# A minibinder for a Sphingomonas transferase domain, step by step

Let's begin with the surface our binder covers. It belongs to a 4'-phosphopantetheinyl transferase domain-containing protein from Sphingomonas, and it spans strands, helices and loops, mixing arginines and acidic residues with a hydrophobic patch.

Here is the target: MTPHWHDGPLDGLIWDGASPMIWRVDDPGRGRREPLVTRLLHHVSAATVTLARNSEGKPEVLSPNGWHISLSGRAGLCLIAAARQPVAVDRETIDDSPPLWDMMTAREAAEVRAACAPLQARQWLRRWTIKEAHAKLIGTPRRIAPEAIETRLIDPIRATAAHQGVSQCWTREQDGAIETVAFWAEAA

And here is our starting design, a 64-residue minibinder: MTEEEKEEVLKQYEEAKESIKKAKENGEDVNNDDEEKDVSKLAYRVSKILDMTQEEVVKDIFKQ

In silico complex, binder last:
């Protein structure tokens, strides 16, 4: 299942009835993103949307039933994810900070060290966004050590992450950021 | 971590707490994923220095 990325106004968005939708839009700021969820879901379902916050403070869709969401904002843009299965997103600004080696497994660190020196920071950041998205998918991101989540890079776009389950991950570099979508791997 | 790195991490910890305190005094909403994400790398490193979990560090930063 391939996520559907949509940038900017909703006018052109047509939901295929199955794919996770990832809407990238101007970030109105913390605490002001929930109306964007309502706009997205109303656009694709024509239903009245009711949101609440769960015990962790995360927004959830009470109505219509069967929608899962995830939000991530950084540097003036945010991602609004909506899907019929659990979904998580993470957006991180590209800043070329050195890898945080202690946040990776030995295998991941070896792979980052094997990359050309100018690319090590980028590969680290990509793995970081995958770890963040996977942790959000589990639902307790502040309770999981980053090195407990093993990432595996398949190609420039696809990856997996493993800890308490396996997620399929899709990354892209867009406008000075890395953006990652994660959802649980399907049975083949 | 070297002792110098530990001192810098603990300095950043205090700065993060002060930043949240000032934001709350200014009426800003500090309670969401982006603020927690901004401190998550820091919280992990603080938990390696202090006898605290990552969750406890994040909660302490945002209690201000």
């Amino acid at each position: 299942m391939t996520p559907h990325w949509h940038d900017g106004p909703l006018d052109g968005l047509i939901w295929d009835g199955a794919s996770p939708m990832i809407w990238r839009v101007d970030d109105p700021g913390r605490g002001r993103r929930e109306p964007l969820v309502t706009r997205l879901l109303h656009h694709v379902s024509a239903a009245t949307v009711t949101l609440a916050r769960n015990s962790e403070g995360k927004p959830e869709v009470l109505s219509p039933n069967g929608w899962h969401i995830s939000l991530s904002g950084r540097a003036g843009l945010c991602l609004i994810a909506a899907a019929r299965q659990p979904v998580a997103v993470d957006r991180e600004t590209i800043d070329d900070s050195p890898p945080l080696w202690d946040m990776m497994t030995a295998r991941e660190a070896a792979e980052v060290r094997a990359a050309c020196a100018p690319l090590q920071a980028r590969q680290w950041l990509r793995r970081w966004t995958i770890k963040e998205a996977h942790a959000k998918l589990i639902g307790t991101p502040r309770r999981i050590a980053p090195e407990a989540i093993e990432t595996r890079l398949i190609d420039p776009i696809r990856a997996t992450a493993a800890h308490q389950g396996v997620s399929q991950c899709w990354t892209r570099e867009q406008d000075g950021a890395i953006e990652t979508v994660a959802f649980w791997a399907e049975a083949a | 971590m070297t002792e110098e790195e530990k001192e810098e991490v603990l300095k950043q910890y205090e700065e993060a707490k002060e930043s949240i305190k000032k934001a709350k005094e200014n009426g800003e909403d500090v309670n969401n994923d982006d603020e927690e994400k901004d401190v998550s790398k820091l919280a992990y490193r603080v938990s390696k220095i202090l006898d605290m979990t990552q969750e406890e560090v994040v909660k302490d930063i945002f209690k201000q």

The binder's second helix makes most of the initial contacts, joined by the preceding loop and the third helix. Every structure and effect on binding here is a computed prediction about the interface, and nothing is measured. Each step mutates the running best, which at first is the starting design.

## 1. K41N

The predicted effect of K41N is reduced target engagement. In the second helix, K41 lies against the target's L100, M103 and W128. Lysine has a long hydrocarbon stem, and the shorter, polar asparagine probably cannot cover that hydrophobic patch. The variant has no reliable pose to confirm this, and we keep the starting design.

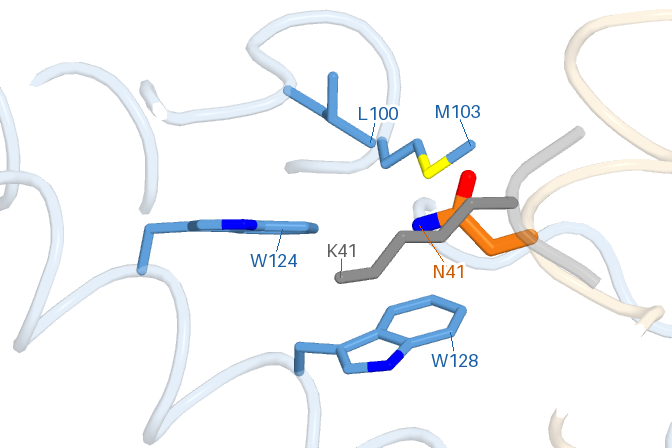
K41N beside target L100, M103, W124 and W128, with the old side chain gray, the new one orange and target residues blue. Dashes in these pictures mark polar contacts in a single prediction; the discussion ignores those that don't recur across predictions.

## 2. K41L+Y44K+Q54V+E55D

We would expect K41L+Y44K+Q54V+E55D to bind more weakly than the running best. All four positions touch the target. Besides K41 on its patch, Y44 hydrogen-bonds to target E147, Q54 to the backbone of target I144, and E55 pairs with target R143. The new contacts are uncertain, and we cannot blame any one mutation.

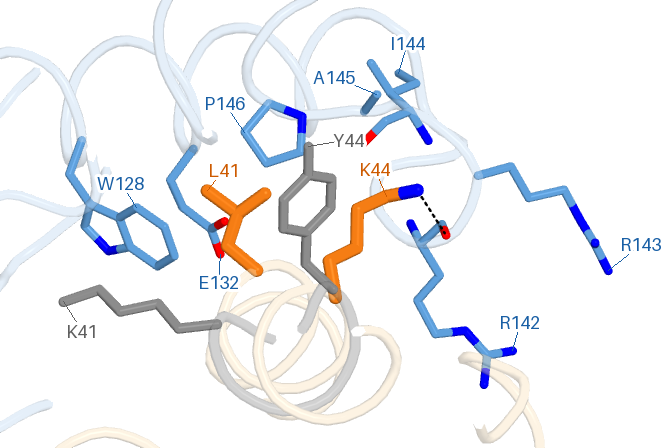
Y44K and K41L with target W128, E132 and R142 through P146.

## 3. Q54F+E55D

In silico, Q54F+E55D should leave affinity about the same. Both sit in the third helix. Phenylalanine cannot make glutamine's hydrogen bond to target I144, though it might still rest against target R142, while aspartate keeps the charge that pairs with target R143. Without a dependable pose this is conjecture, and the running best stays.

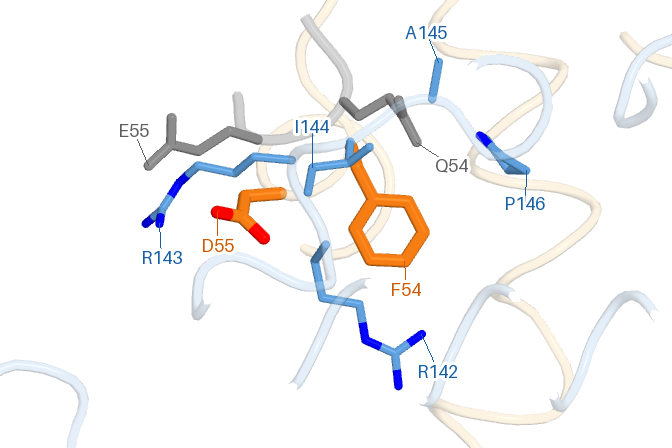
Q54F+E55D alongside target R142 through P146.

## 4. D33R+S40N+K48R+E55D

Computationally, D33R+S40N+K48R+E55D binds less favorably than the running best. The binder's D33 forms salt bridges with target K58 and K136, so reversing its charge could turn attraction into repulsion. The other mutations conserve charge, but the variant cannot be placed with confidence, and any of them could contribute.

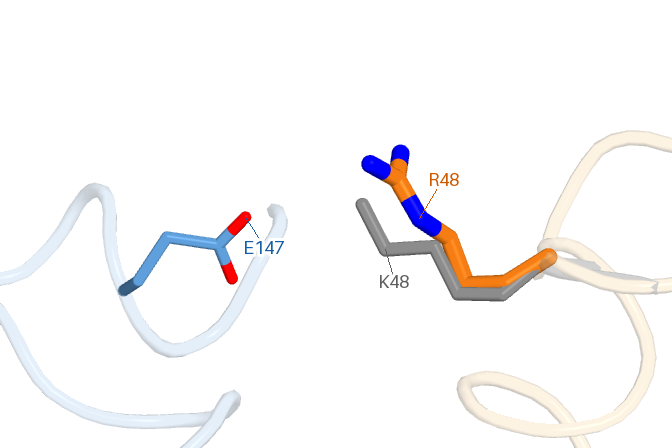
K48R near target E147, with the variant laid onto the earlier pose.

## 5. K41T+R45H+E55Y+V58E

The binder with K41T+R45H+E55Y+V58E is predicted to bind less avidly. Beforehand, K41 and R45 both cover target M103, R45 pairs with target D102, E55 pairs with target R143, and V58 leans on target R142. No clear pose emerges afterward, but lost packing and lost charge pairs are both plausible costs.

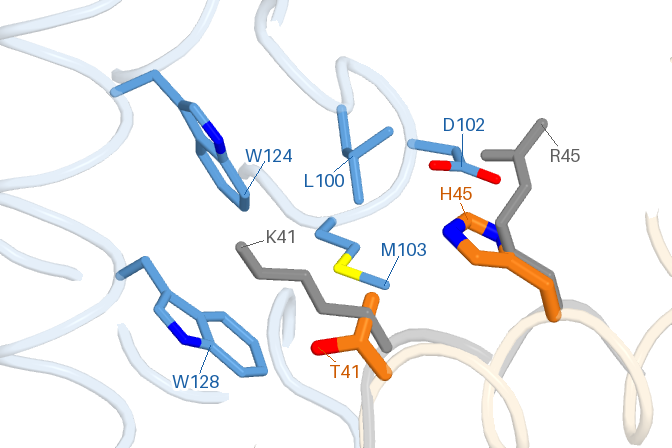
K41T and R45H, overlaid on the earlier pose, with target L100, D102, M103 and W128.

## 6. E55N

For E55N, modelled engagement falls relative to the running best. E55 makes a backbone hydrogen bond with target R142 and a salt bridge with target R143. Asparagine keeps the backbone but is shorter and neutral. Its placement is unresolved, yet the tolerance of aspartate in step 3 suggests that charge matters here.

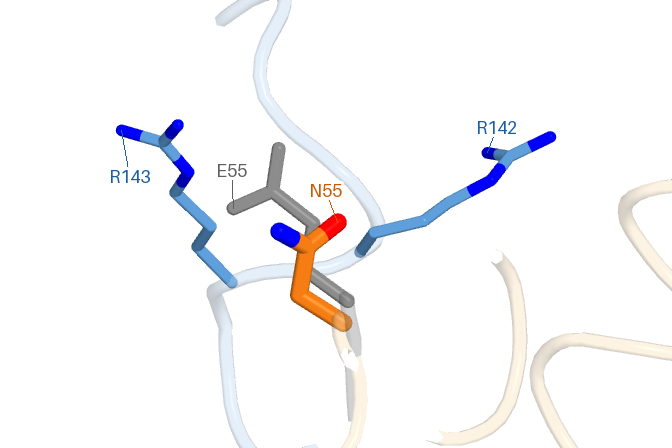
E55N next to target R142 and R143.

## 7. Y44E

One would expect Y44E to hold the target more weakly. The tyrosine rests against target M103, A145, P146 and E147, and hydrogen-bonds to that glutamate. We have no trustworthy pose for the variant, but removing the ring and bringing an acid toward target E147 could both hurt.

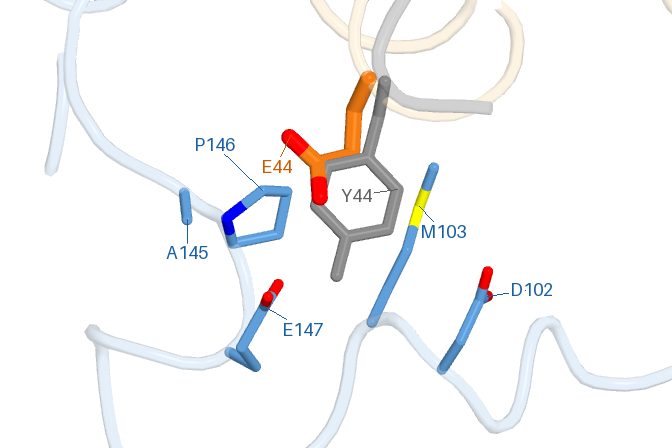
Y44E among target D102, M103, A145, P146 and E147.

## 8. K37H+S40N+Y44K+S47V

In silico, K37H+S40N+Y44K+S47V should raise affinity, and it becomes the running best. The pose shifts. The binder's new K44 lies against target W128 and P146, forms a salt bridge with target E132 and hydrogen-bonds to the backbone of target P141. That seems a good use of lysine's greasy stem and charged tip.

At binder position 37, histidine trades lysine's bonds to target S72, D90 and R91 for a hydrogen bond to target E92. Neither N40 nor V47 touches the target steadily. Elsewhere, binder E36 gains a salt bridge to target R30, while binder D34 loses one to target R33. The credit belongs to the whole set, especially as Y44K also appears in step 2.

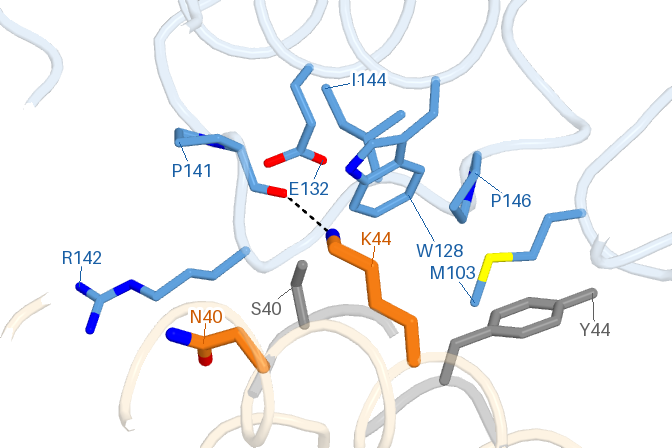
Y44K and S40N with target residues including W128, E132, P141 and P146.

## 9. E55W

Computationally, the binder carrying E55W binds far less favorably than the new running best. E55 still pairs with target R143, and tryptophan replaces that charge with a bulky neutral ring. Where the ring goes is unclear, but the result again suggests a preference for an acid.

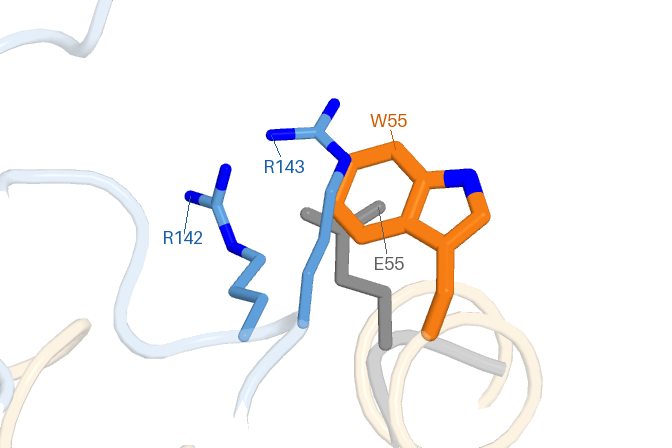
E55W beside target R142 and R143.

## 10. E35I

With E35I, the binder is predicted to bind far more avidly, and we carry it forward. The contacts do not explain why. In this pose neither side chain touches the target steadily, and binder K44 even loses its salt bridge to target E132. Perhaps removing a charge from the acidic start of the second helix eases repulsion within the binder.

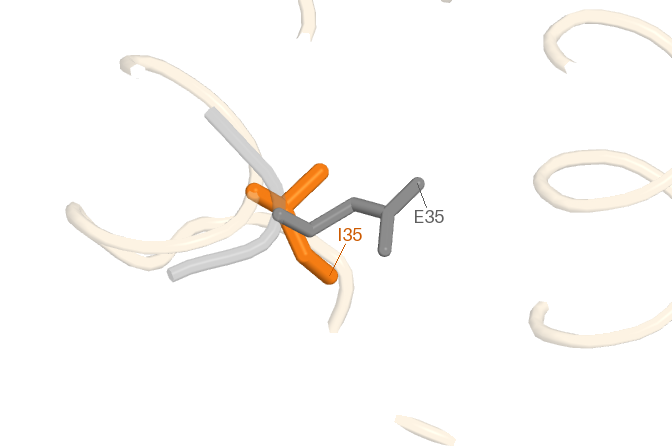
E35I, with no target residue close enough to be drawn.

## 11. N31W

The computed effect of N31W is weaker engagement. In the loop before the second helix, N31 hydrogen-bonds to target R30, whereas tryptophan only grazes it. Binder D33 also comes close to the like-charged target D27. The large ring apparently offers too little to replace the amide's hydrogen bond.

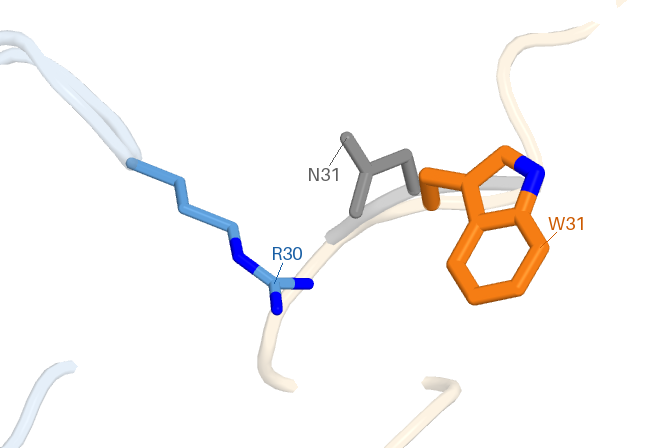
N31W next to target R30.

## 12. D34E+E36L+R45P+E55R

We would expect D34E+E36L+R45P+E55R to bind much more weakly. The binder's D34, E36, R45 and E55 form salt bridges with target R74, R30, D102 and R143, respectively, and only D34E preserves its charge. Proline may also disrupt the second helix. The variant finds no convincing pose, and we cannot separate these costs.

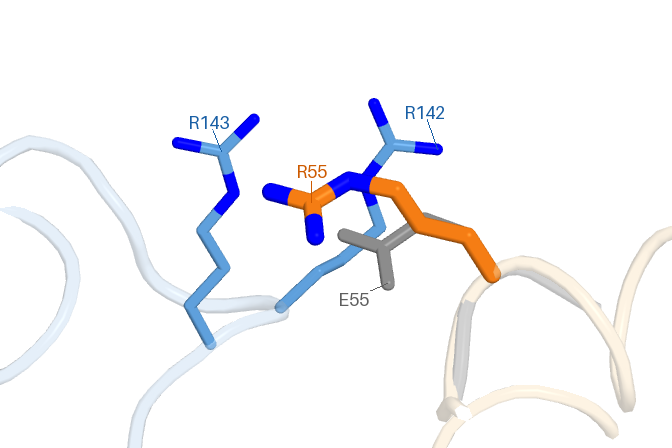
E55R near target R142 and R143, with the variant laid onto the earlier pose.

## 13. E36V

In silico, E36V should lower affinity sharply. Here we change one of those positions alone. E36 pairs with target R30, which valine cannot do, and valine's branched side chain is also less suited to a helix. The lost charge is a likely cause, although the variant's own contacts remain uncertain.

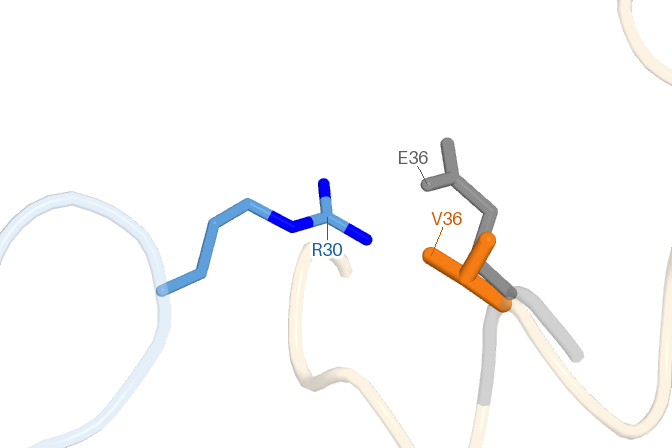
E36V, superimposed on the earlier pose, beside target R30.

## 14. M1K+N31W+N40Q+R45I

Computationally, M1K+N31W+N40Q+R45I binds far less favorably, with no settled pose. In the running best, M1 touches target D102, N40 brushes target R142, and R45 lies across target L100 and M103 while pairing with D102. N31W alone carries a smaller penalty, so the other mutations probably add to it, perhaps through the loss of arginine's reach and charge.

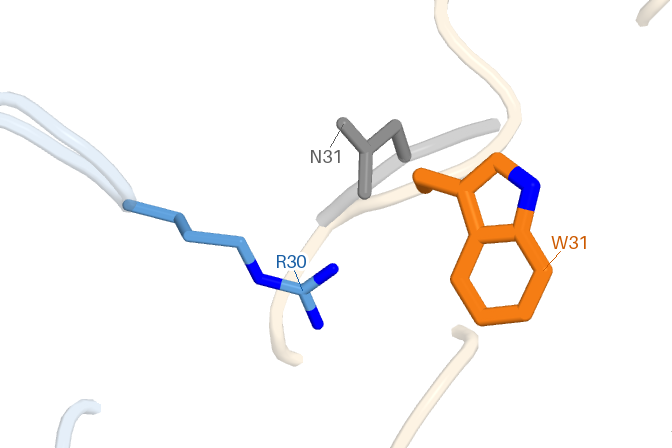
N31W and target R30, with this variant placed on the earlier pose.

## 15. H37K+D38L

The binder with H37K+D38L is expected to bind more avidly, and it becomes the running best. H37 has been resting against target R74. The restored lysine forms a salt bridge with target D90 and hydrogen-bonds to target S72 and the backbones of G73 and R91, an oxygen-rich site well suited to its charged tip.

Meanwhile, D38L gives up a salt bridge to target R74 and makes no steady contact. Binder D33 and Q54 gain hydrogen bonds to the backbones of target G73 and I144. Lysine offers the more visible explanation, but neither mutation is tested alone.

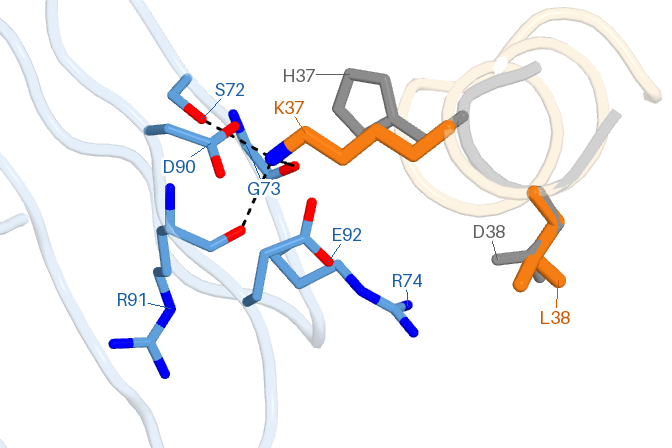
H37K+D38L with target S72, G73, R74, D90, R91 and E92.

## 16. E18K+K44Y+R45E+Q54L

For E18K+K44Y+R45E+Q54L, predicted engagement drops steeply. E18, in the first helix, has no steady target contact. K44Y replaces the lysine against target W128 and P146, R45E puts an acid where arginine pairs with target D102, and Q54L removes the amide that bonds to target I144. The charge reversal is a natural suspect, but we have neither a reliable pose nor a single mutation to check it.

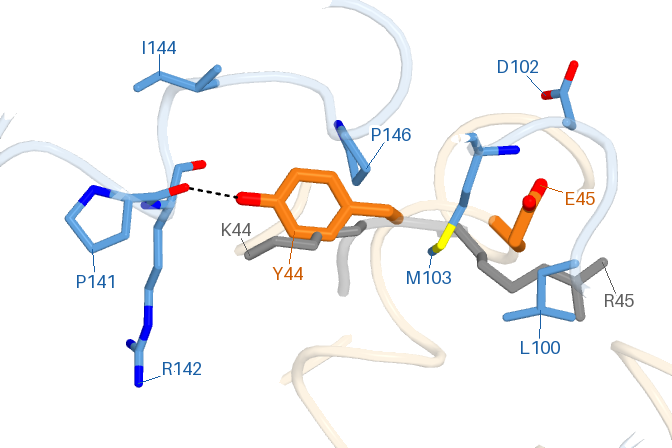
K44Y and R45E with target residues including L100, D102, M103 and P146.

## 17. N32D+K41R+K48R+V58I

One would expect N32D+K41R+K48R+V58I to bind more weakly than the running best. Locally, little looks amiss. Binder D32 still skims target R30, I58 stays against target R142, R41 adds contact with target L100, and R48 adds a salt bridge to target D102. Elsewhere, though, binder M1 leaves D102 and binder N40 loses a hydrogen bond to target R142. Those losses may matter, but the contacts give no clear explanation.

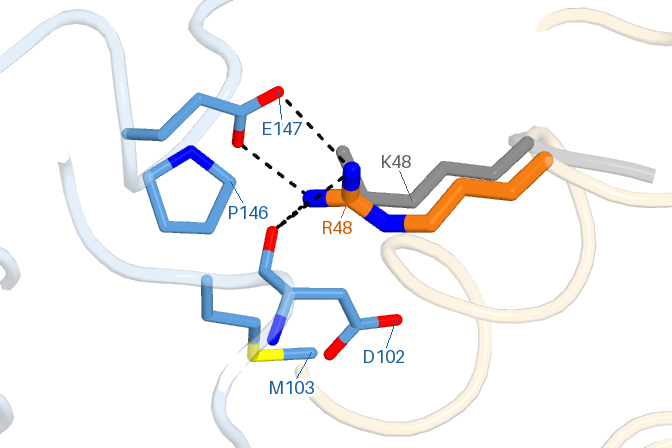
K48R among target D102, M103, P146 and E147.

## 18. N32I+E36H

In silico, N32I+E36H should lower affinity greatly. Binder position 32 hardly reaches target R30 before or after. E36, however, now bridges target R30 and R142, and histidine exchanges those charge pairs for contact with target P141 and R142, including a hydrogen bond to the latter's backbone.

Binder D33 and K37 also lose their hydrogen bonds to target G73, as does binder D34 to target A75. K37 gains a salt bridge to target E92 but nears the positive target R74. Together with E36V, this suggests that position 36 needs its acid.

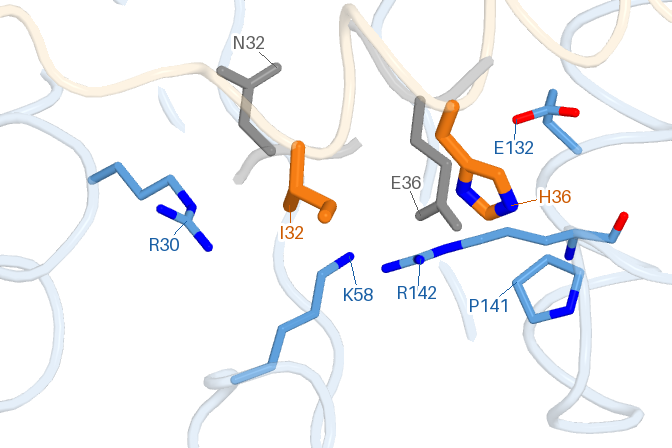
E36H and N32I with target R30, K58, E132, P141 and R142, the old binder laid onto the new pose.

## The overall best and what this target wants

The overall best is the design from step 15: MTEEEKEEVLKQYEEAKESIKKAKENGEDVNNDDIEKLVNKLAKRVVKILDMTQEEVVKDIFKQ

It carries E35I+D38L+S40N+Y44K+S47V, with position 37 back to lysine. Its interface is confidently modelled, and its predicted binding is far better than that of the start.

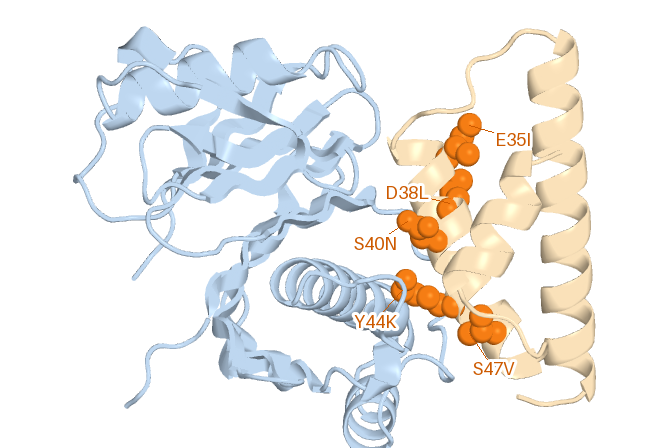
The whole final complex, with the target pale blue, the binder pale orange and side chains that differ from the start as orange spheres.

So what do the predictions favor? First, they favor acids facing the target's arginines. Binder E36 pairs with target R30 and R142, and binder E55 with target R142 or R143, depending on the design. Single mutations support both. Binder D33 and D34 add further salt bridges, while the amides of N31 and Q54 supply hydrogen bonds.

Second, they favor long, positive side chains along the second helix. Binder K41 and K44 lie against target W128, R45 covers target L100 and M103 while reaching D102, and K37 and K48 pair with target D90 and E147. Much of this evidence comes from combined mutations, so the pattern is firmer than any one assignment. Isoleucine is also preferred to glutamate at binder position 35, despite having no steady contact.

Finally, the predictions argue against removing the binder's acids at 36 and 55, putting a short polar residue at 41 or an acid at 44, and placing a bulky ring at 31. On this surface, they favor matched charges, carried on side chains long enough to cover the hydrophobic patch as well.